The starting design is an antibody Fv that sits against the B5 domain of the phenylalanine--tRNA ligase beta subunit from Oceanobacillus iheyensis, touching it mainly through CDR-H3, CDR-L3 and CDR-L1.

Target: KSTKEVKVPLTQVNQRLGMELTEKDVQSVLNRLKFDFDQDGHTFIVHVPTRRRDITIFEDMLEEIIRIHGYDHLPY

Starting design: VH: EVQLVESGGGLVQPGRSLRLSCTASGFSVSSYIMDWVRQAPGKGLEWVAEIGPEGVVTHTEYAESVKGRFTISRDDSKSIVYLQMNSLRTEDTALYYCTRESTVYDGFKKYTYMDVWGKGTTVTVSS VL: DIQMTQSPSSVSASVGDRVTITCRASQSVRSNVNWYQQKPGKAPKLLIYKASTLQSGVPSRFSGSGSGTDFTLTISSLQPEDFASYFCQQVLDGPITFGGGTKVEME

The predicted pose of the binder on its target:
């Protein structure tokens, strides 16, 4: 299946979300989404399946990070 | 006034090619996702292809039934979206619509919808 | 591919009737469902996007609801100009897919 690249700099993730996520936190989200990625320093180069029409830019990945990470940290 | 006008349809034999044009007015085609959607006589709607906006992760995507045979492209200077249709088959017979797909965000949640449609151009593939 | 199963395929109704059309996705599409109206010989027209948001210029008798897999378009009091075909559409996952359509015709 074809993919598209979306760059996800950890610093920008934390700046935009007002959080202190680690690289492992972001890696956990990407693994749960089953997205392949490469790293260039603190920037994830995420290989998003082209079928995911809802993910094309960095901000779209912020939504996925919020959804996945926030869900894991919500009280039951 | 925002408008889309398709042209280039016609009657062709199987195996031949056609190029459809979609002329846009009132907006920049490079700022939107543009789609082709087709409707066979008496049938429902089938998405065919999309081309993303310029300056975003620009991708083209195709329905499996047309992949390898059809190519979507655009000429921003002329405000035209094209659909090059090669190796046409009888099952490609349909009314072809050009559409503008708009994007809206609710927070970081992305939603899209086809808010402008042309009147369509008819492609008939018959021996 | 996400399939959109739309029902009924047709409905006979009278002016003033409440008409309900349903659409079921084969997997969750969240709220990424749109509804279109198509009159004979015309292009489709957007009615509702984001499952429940009414497009500008669309009469308030149209409403949409649902999330996940189950979606509904309701026409609260059918008018003569509402006799048409209606299509749901999911836009979350490629390829974009439409329901099979529902023809609303005069009884």

Every statement about binding here comes from a computed assessment of a predicted structure, and nothing is measured. Binder residues carry H: for the heavy chain or L: for the light chain, and target residues have no prefix. Numbering runs sequentially along each chain.

A target loop running from Thr50 to Ile57 lies at the center of the site. Its Arg53 forms salt bridges with H:Glu50 and H:Glu101, hydrogen bonds to H:Thr112 and the backbone of L:Val91, and rests against L:Ile96. Nearby, Arg51 pairs with L:Asp93. CDR-H3 also extends over the helix that follows the loop, while L:Arg30 reaches both loop and helix. Each round alters the current lead, the best design so far, and is compared with it.

Round 1. What happens on changing L:Arg30 to Ser in CDR-L1?

Result: Computed binding goes down sharply, and the starting design remains the lead. The arginine forms salt bridges with Asp54 and Glu64 and lies against Arg67, despite the like charges of Arg52 and Arg67. The serine variant cannot be placed reliably on the target, plausibly because a short, neutral side chain cannot span the two acids.

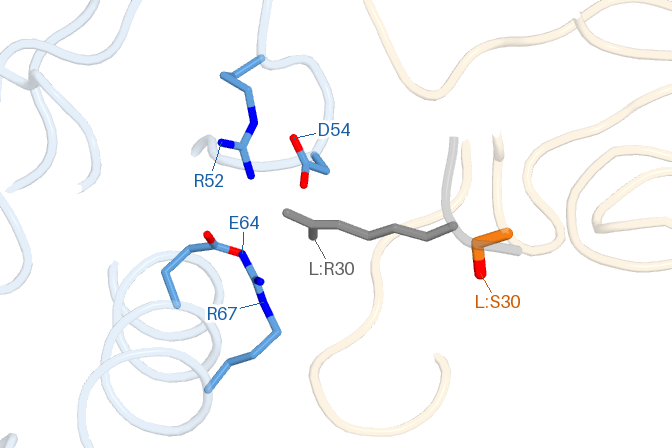
L:Arg30 to Ser, with the old side chain in gray, the new one in orange, and target residues Arg52, Asp54, Glu64 and Arg67 in blue. Dashes in these pictures mark polar contacts in a single prediction; the text counts only contacts that most of the models share.

Round 2. How does the design respond to L:Leu92 to Arg in CDR-L3?

Result: It is predicted to bind better and becomes the current lead. Leucine simply rests against Asp54. Arginine keeps that contact and adds a hydrogen bond between its backbone and that of Arg53. A positive side chain may suit the acidic Asp54 well enough to offset the repulsion from nearby Arg52.

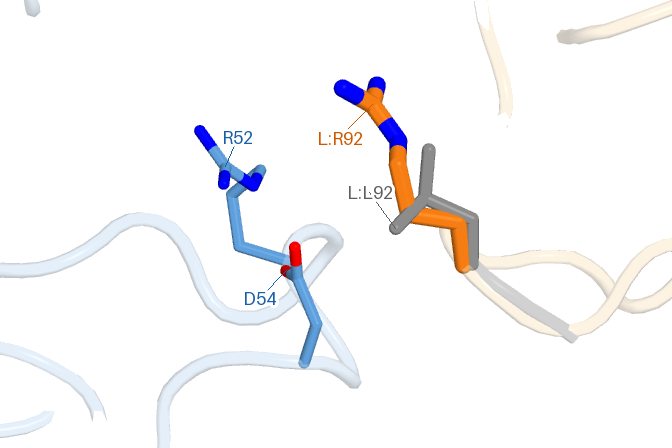
L:Leu92 to Arg beside target residues Arg52 and Asp54.

Round 3. One position earlier in the loop, what does L:Val91 to Asp do?

Result: Predicted binding is much weaker, so valine stays. It hydrogen bonds to Arg53 through its backbone, which aspartate could also do in principle, yet the variant has no dependable binding geometry. One possibility is that a charge replacing a small hydrophobic group unsettles the loop.

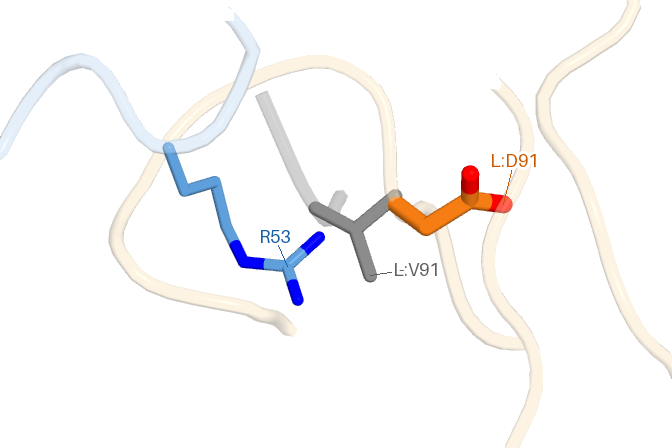
L:Val91 to Asp, shown with target Arg53.

Round 4. What is the effect of H:Phe108 to Gly in CDR-H3?

Result: The predicted effect is strongly negative, and the substitution is dropped. The phenylalanine ring lies across Glu59, Leu62, Glu63 and Ile66 on the target helix. With glycine, the modelled complex becomes uncertain. Losing the ring probably uncovers this partly hydrophobic patch, and glycine may also loosen the loop.

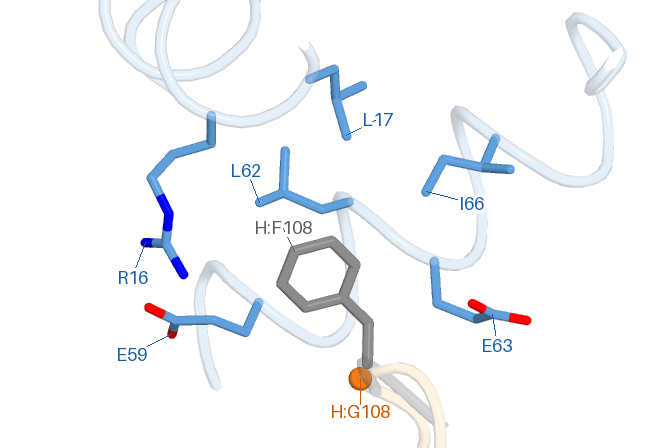
H:Phe108 to Gly, laid onto the earlier design's pose, with target residues including Glu59, Leu62, Glu63 and Ile66.

Round 5. How does L:Asp93 to Asn in CDR-L3 fare?

Result: The variant is predicted to bind far worse and is set aside. In the current lead, the aspartate lies against Arg51, whereas asparagine only grazes the stretch from Arg51 to Asp54. The two side chains are similar in size, so the amide may give up attraction to this basic loop without adding any packing in return.

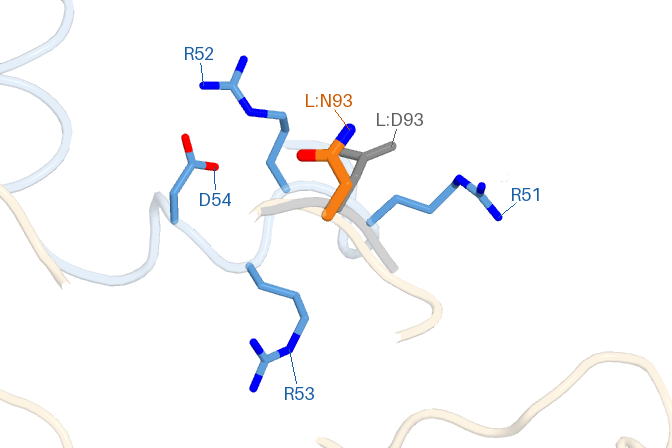
L:Asp93 to Asn alongside target residues Arg51, Arg52, Arg53 and Asp54.

Round 6. What follows from pairing H:Tyr105 to Phe in CDR-H3 with L:Asp93 to Thr?

Result: Together they are predicted to diminish binding greatly, and neither is kept. The tyrosine touches Asp60 and hydrogen bonds to it, while the aspartate contacts Arg51. The pair removes the tyrosine's hydroxyl and the aspartate's charge, and no convincing arrangement of the complex emerges. The share of each substitution cannot be separated.

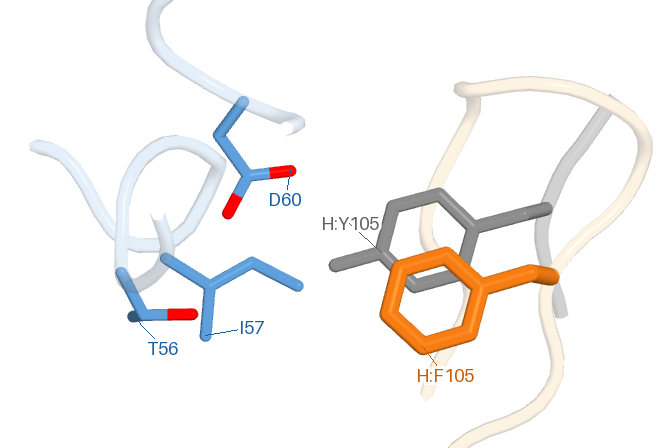
H:Tyr105 to Phe near target residues Thr56, Ile57 and Asp60.

Round 7. What about H:Tyr105 to Lys on its own?

Result: Computed binding goes down steeply, leaving the lead unchanged. Lysine could in principle pair with Asp60, the tyrosine's partner, but it makes no consistent contact with the target. H:Phe108 also loses its packing against Leu62, Glu63 and Ile66, which suggests that the tyrosine helps seat this part of CDR-H3 on the helix.

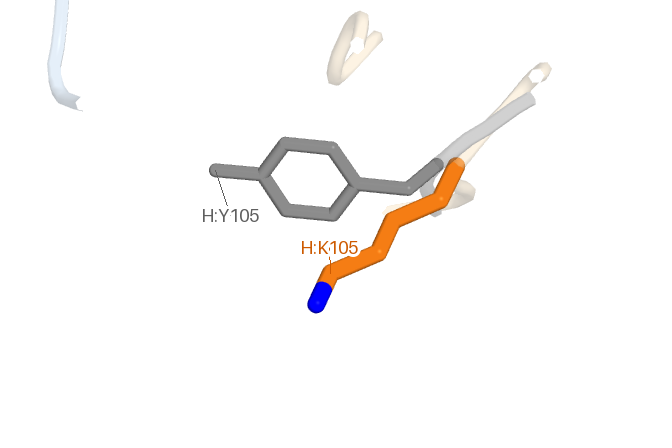
H:Tyr105 to Lys, with the old binder laid onto the new pose and no target residue near enough to draw.

Round 8. At the same position, what does H:Tyr105 to Leu bring?

Result: Predicted binding is far weaker, and tyrosine is retained. Leucine is hydrophobic but has neither a flat ring nor a hydroxyl to offer Asp60, and the variant's placement is unresolved. Taken with the lysine result, this suggests that neither charge nor hydrophobicity alone replaces the tyrosine's fit.

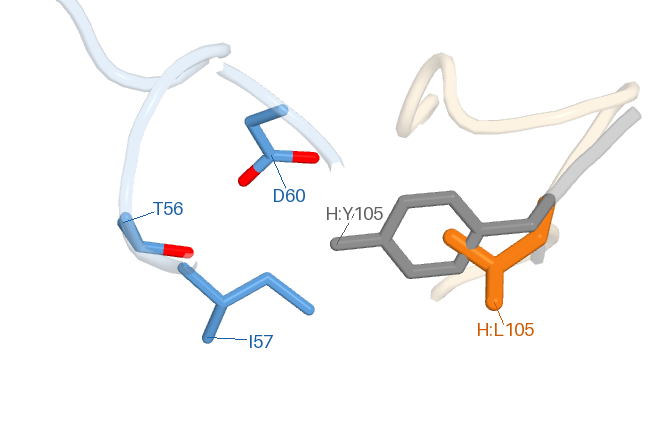
H:Tyr105 to Leu, laid onto the earlier design's pose, with target residues Thr56, Ile57 and Asp60.

Round 9. What comes of H:Ile33 to Asn in CDR-H1?

Result: The design is predicted to bind much worse, so isoleucine stays. It only brushes Arg53, yet the asparagine variant yields no trustworthy complex. So slight a contact does not explain the size of the loss.

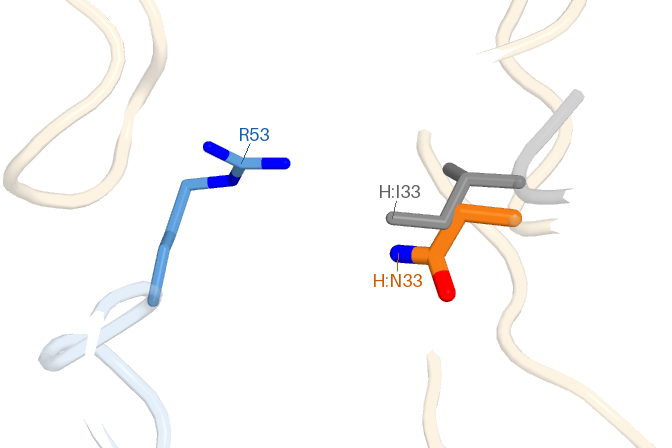
H:Ile33 to Asn, shown with target Arg53.

Round 10. Back in CDR-L3, how does L:Arg92 to Ser compare?

Result: This substitution has a large negative predicted effect and is discarded. The arginine lies against Asp54 and shares a backbone hydrogen bond with Arg53, while the serine variant cannot be positioned with confidence. Since both leucine and arginine reach Asp54, the position seems to need a longer side chain.

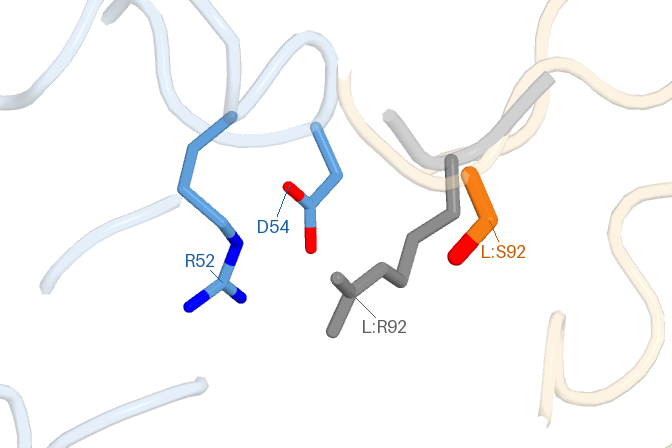
L:Arg92 to Ser beside target residues Arg52 and Asp54.

Round 11. What happens when H:Tyr105 to Trp is combined with L:Arg30 to Ser?

Result: Computed binding goes far down, and the current lead stands. The pair replaces both the tyrosine that bonds to Asp60 and the arginine that bridges Asp54 and Glu64, leaving no well-defined complex. The serine alone already brings a large predicted loss in round 1, so this round says little about tryptophan.

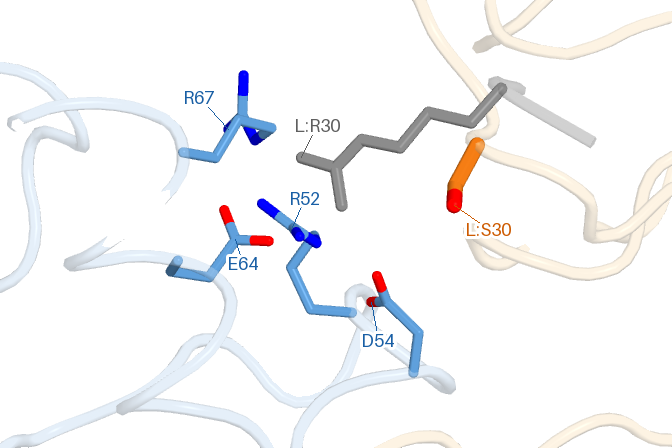
L:Arg30 to Ser among target residues Arg52, Asp54, Glu64 and Arg67.

Round 12. What do H:Thr112 to Leu in CDR-H3 and L:Gly94 to Ser in CDR-L3 do together?

Result: The pair is predicted to boost binding, and both are carried forward. Leucine trades the threonine's hydrogen bond to Arg53 for packing against it. Serine keeps the glycine's backbone hydrogen bond with Arg51 and adds packing against Arg51 and Arg53. Elsewhere, L:Arg92 gains contact with Arg52, and H:Lys110 loses its hydrogen bond to the Arg53 backbone. A closer fit around the target's arginines may outweigh the lost bonds, though neither substitution can be credited alone.

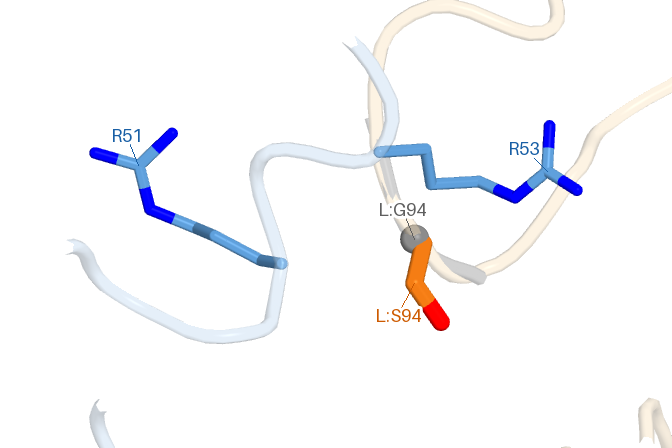
L:Gly94 to Ser with target residues Arg51 and Arg53.

Round 13. How does the design take H:Glu50 to Arg in CDR-H2?

Result: Predicted binding is much weaker, and glutamate remains. It forms one of the two salt bridges to Arg53, and with the charge reversed no reliable bound arrangement is found. A bulkier, positive side chain probably repels and crowds the target arginine.

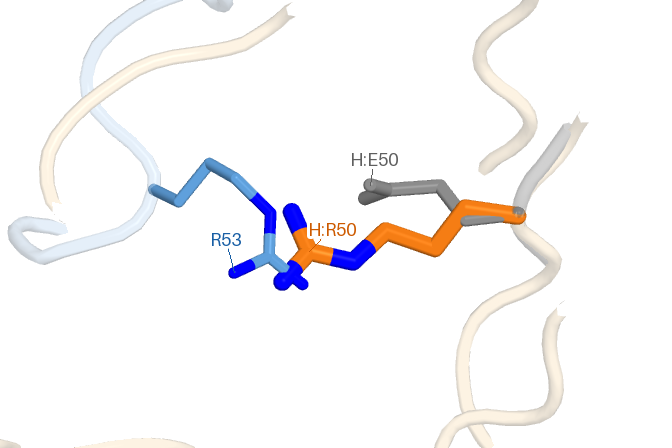
H:Glu50 to Arg, laid onto the earlier design's pose, with target Arg53.

Round 14. What is the outcome of L:Asp93 to Tyr in CDR-L3?

Result: Computed binding goes up, making this the current lead. Going into this round, the aspartate forms a salt bridge with Arg51 but also sits near the like-charged Asp54. Tyrosine instead lies against both Arg51 and Arg52. L:Arg92 loses its packing with Arg52 and is no longer close to the positive Arg51, while H:Lys109 gains a salt bridge with Glu63 and H:Lys110 gains packing against Asp60. Asparagine also removes the charge, with a large predicted loss on an earlier lead, so the gain more likely comes from the ring's broad surface.

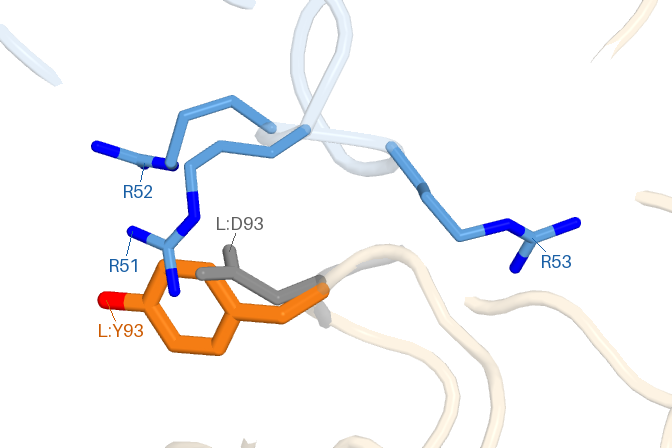
L:Asp93 to Tyr alongside target residues Arg51, Arg52 and Arg53.

Round 15. What does H:Lys110 to Asn do in CDR-H3?

Result: It is predicted to diminish binding severely and is not adopted. Lysine touches Asp54 and Asp60, hydrogen bonds to Thr56 and forms a salt bridge with Asp60. Asparagine still bonds to Thr56, touches Ile57 and makes a backbone hydrogen bond to Asp60, but the salt bridge is gone. H:Tyr105 also shifts from Asp60 to Glu59, which H:Phe108 no longer contacts. The lysine's reach and charge appear to keep the loop aligned.

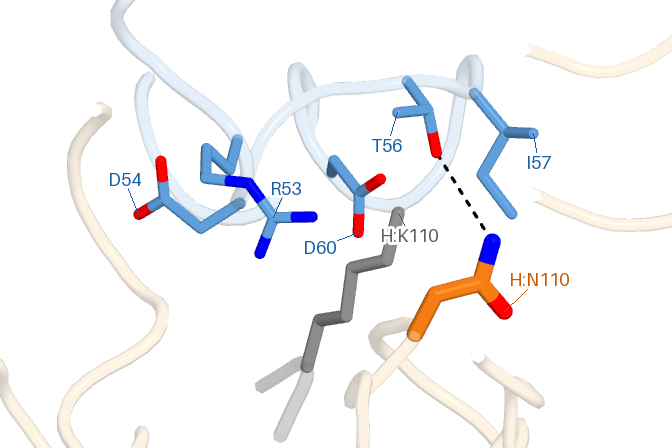
H:Lys110 to Asn among target residues Arg53, Asp54, Thr56, Ile57 and Asp60.

The best design overall is the one from round 14, which is predicted to bind far better than the start. It carries L:Leu92 to Arg, H:Thr112 to Leu, L:Gly94 to Ser and L:Asp93 to Tyr, and its interface is modelled with confidence.

Final design: VH: EVQLVESGGGLVQPGRSLRLSCTASGFSVSSYIMDWVRQAPGKGLEWVAEIGPEGVVTHTEYAESVKGRFTISRDDSKSIVYLQMNSLRTEDTALYYCTRESTVYDGFKKYLYMDVWGKGTTVTVSS VL: DIQMTQSPSSVSASVGDRVTITCRASQSVRSNVNWYQQKPGKAPKLLIYKASTLQSGVPSRFSGSGSGTDFTLTISSLQPEDFASYFCQQVRYSPITFGGGTKVEME

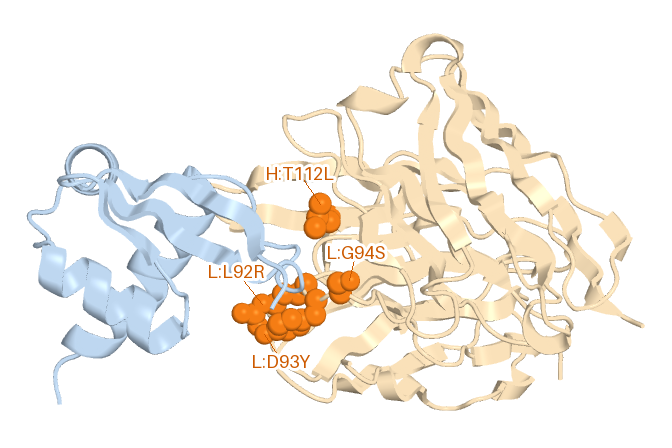
The whole final complex, with the target in pale blue, the binder in pale orange and the side chains that differ from the start as orange spheres.

Against this target, the predictions favor a binder that surrounds Arg53 with both negative charge and close packing. H:Glu50 and H:Glu101 supply the acids, H:Leu112 and L:Ile96 the hydrophobic contact, and L:Val91 a backbone hydrogen bond. Along the same target loop, they favor a long positive side chain at L:92 beside Asp54 and a tyrosine ring at L:93 against Arg51 and Arg52. Serine at L:94 is favored in company with H:Leu112.

Toward the helix, the preference is for positive side chains that reach the target's acids: L:Arg30 for Asp54 and Glu64, and H:Lys110 for Asp60, with H:Lys109 also pairing with Glu63. Two aromatic residues complete the interface, H:Tyr105 hydrogen bonding to Asp60 and H:Phe108 covering Leu62 and Ile66.

The predictions argue against shortening L:Arg30, L:Arg92, H:Phe108 or H:Lys110, replacing H:Tyr105 with lysine or leucine, and putting a positive charge at H:50. They also disfavor a small neutral amide at L:93, and polar or charged replacements for H:Ile33 and L:Val91, even though those two side chains make little direct contact with the target.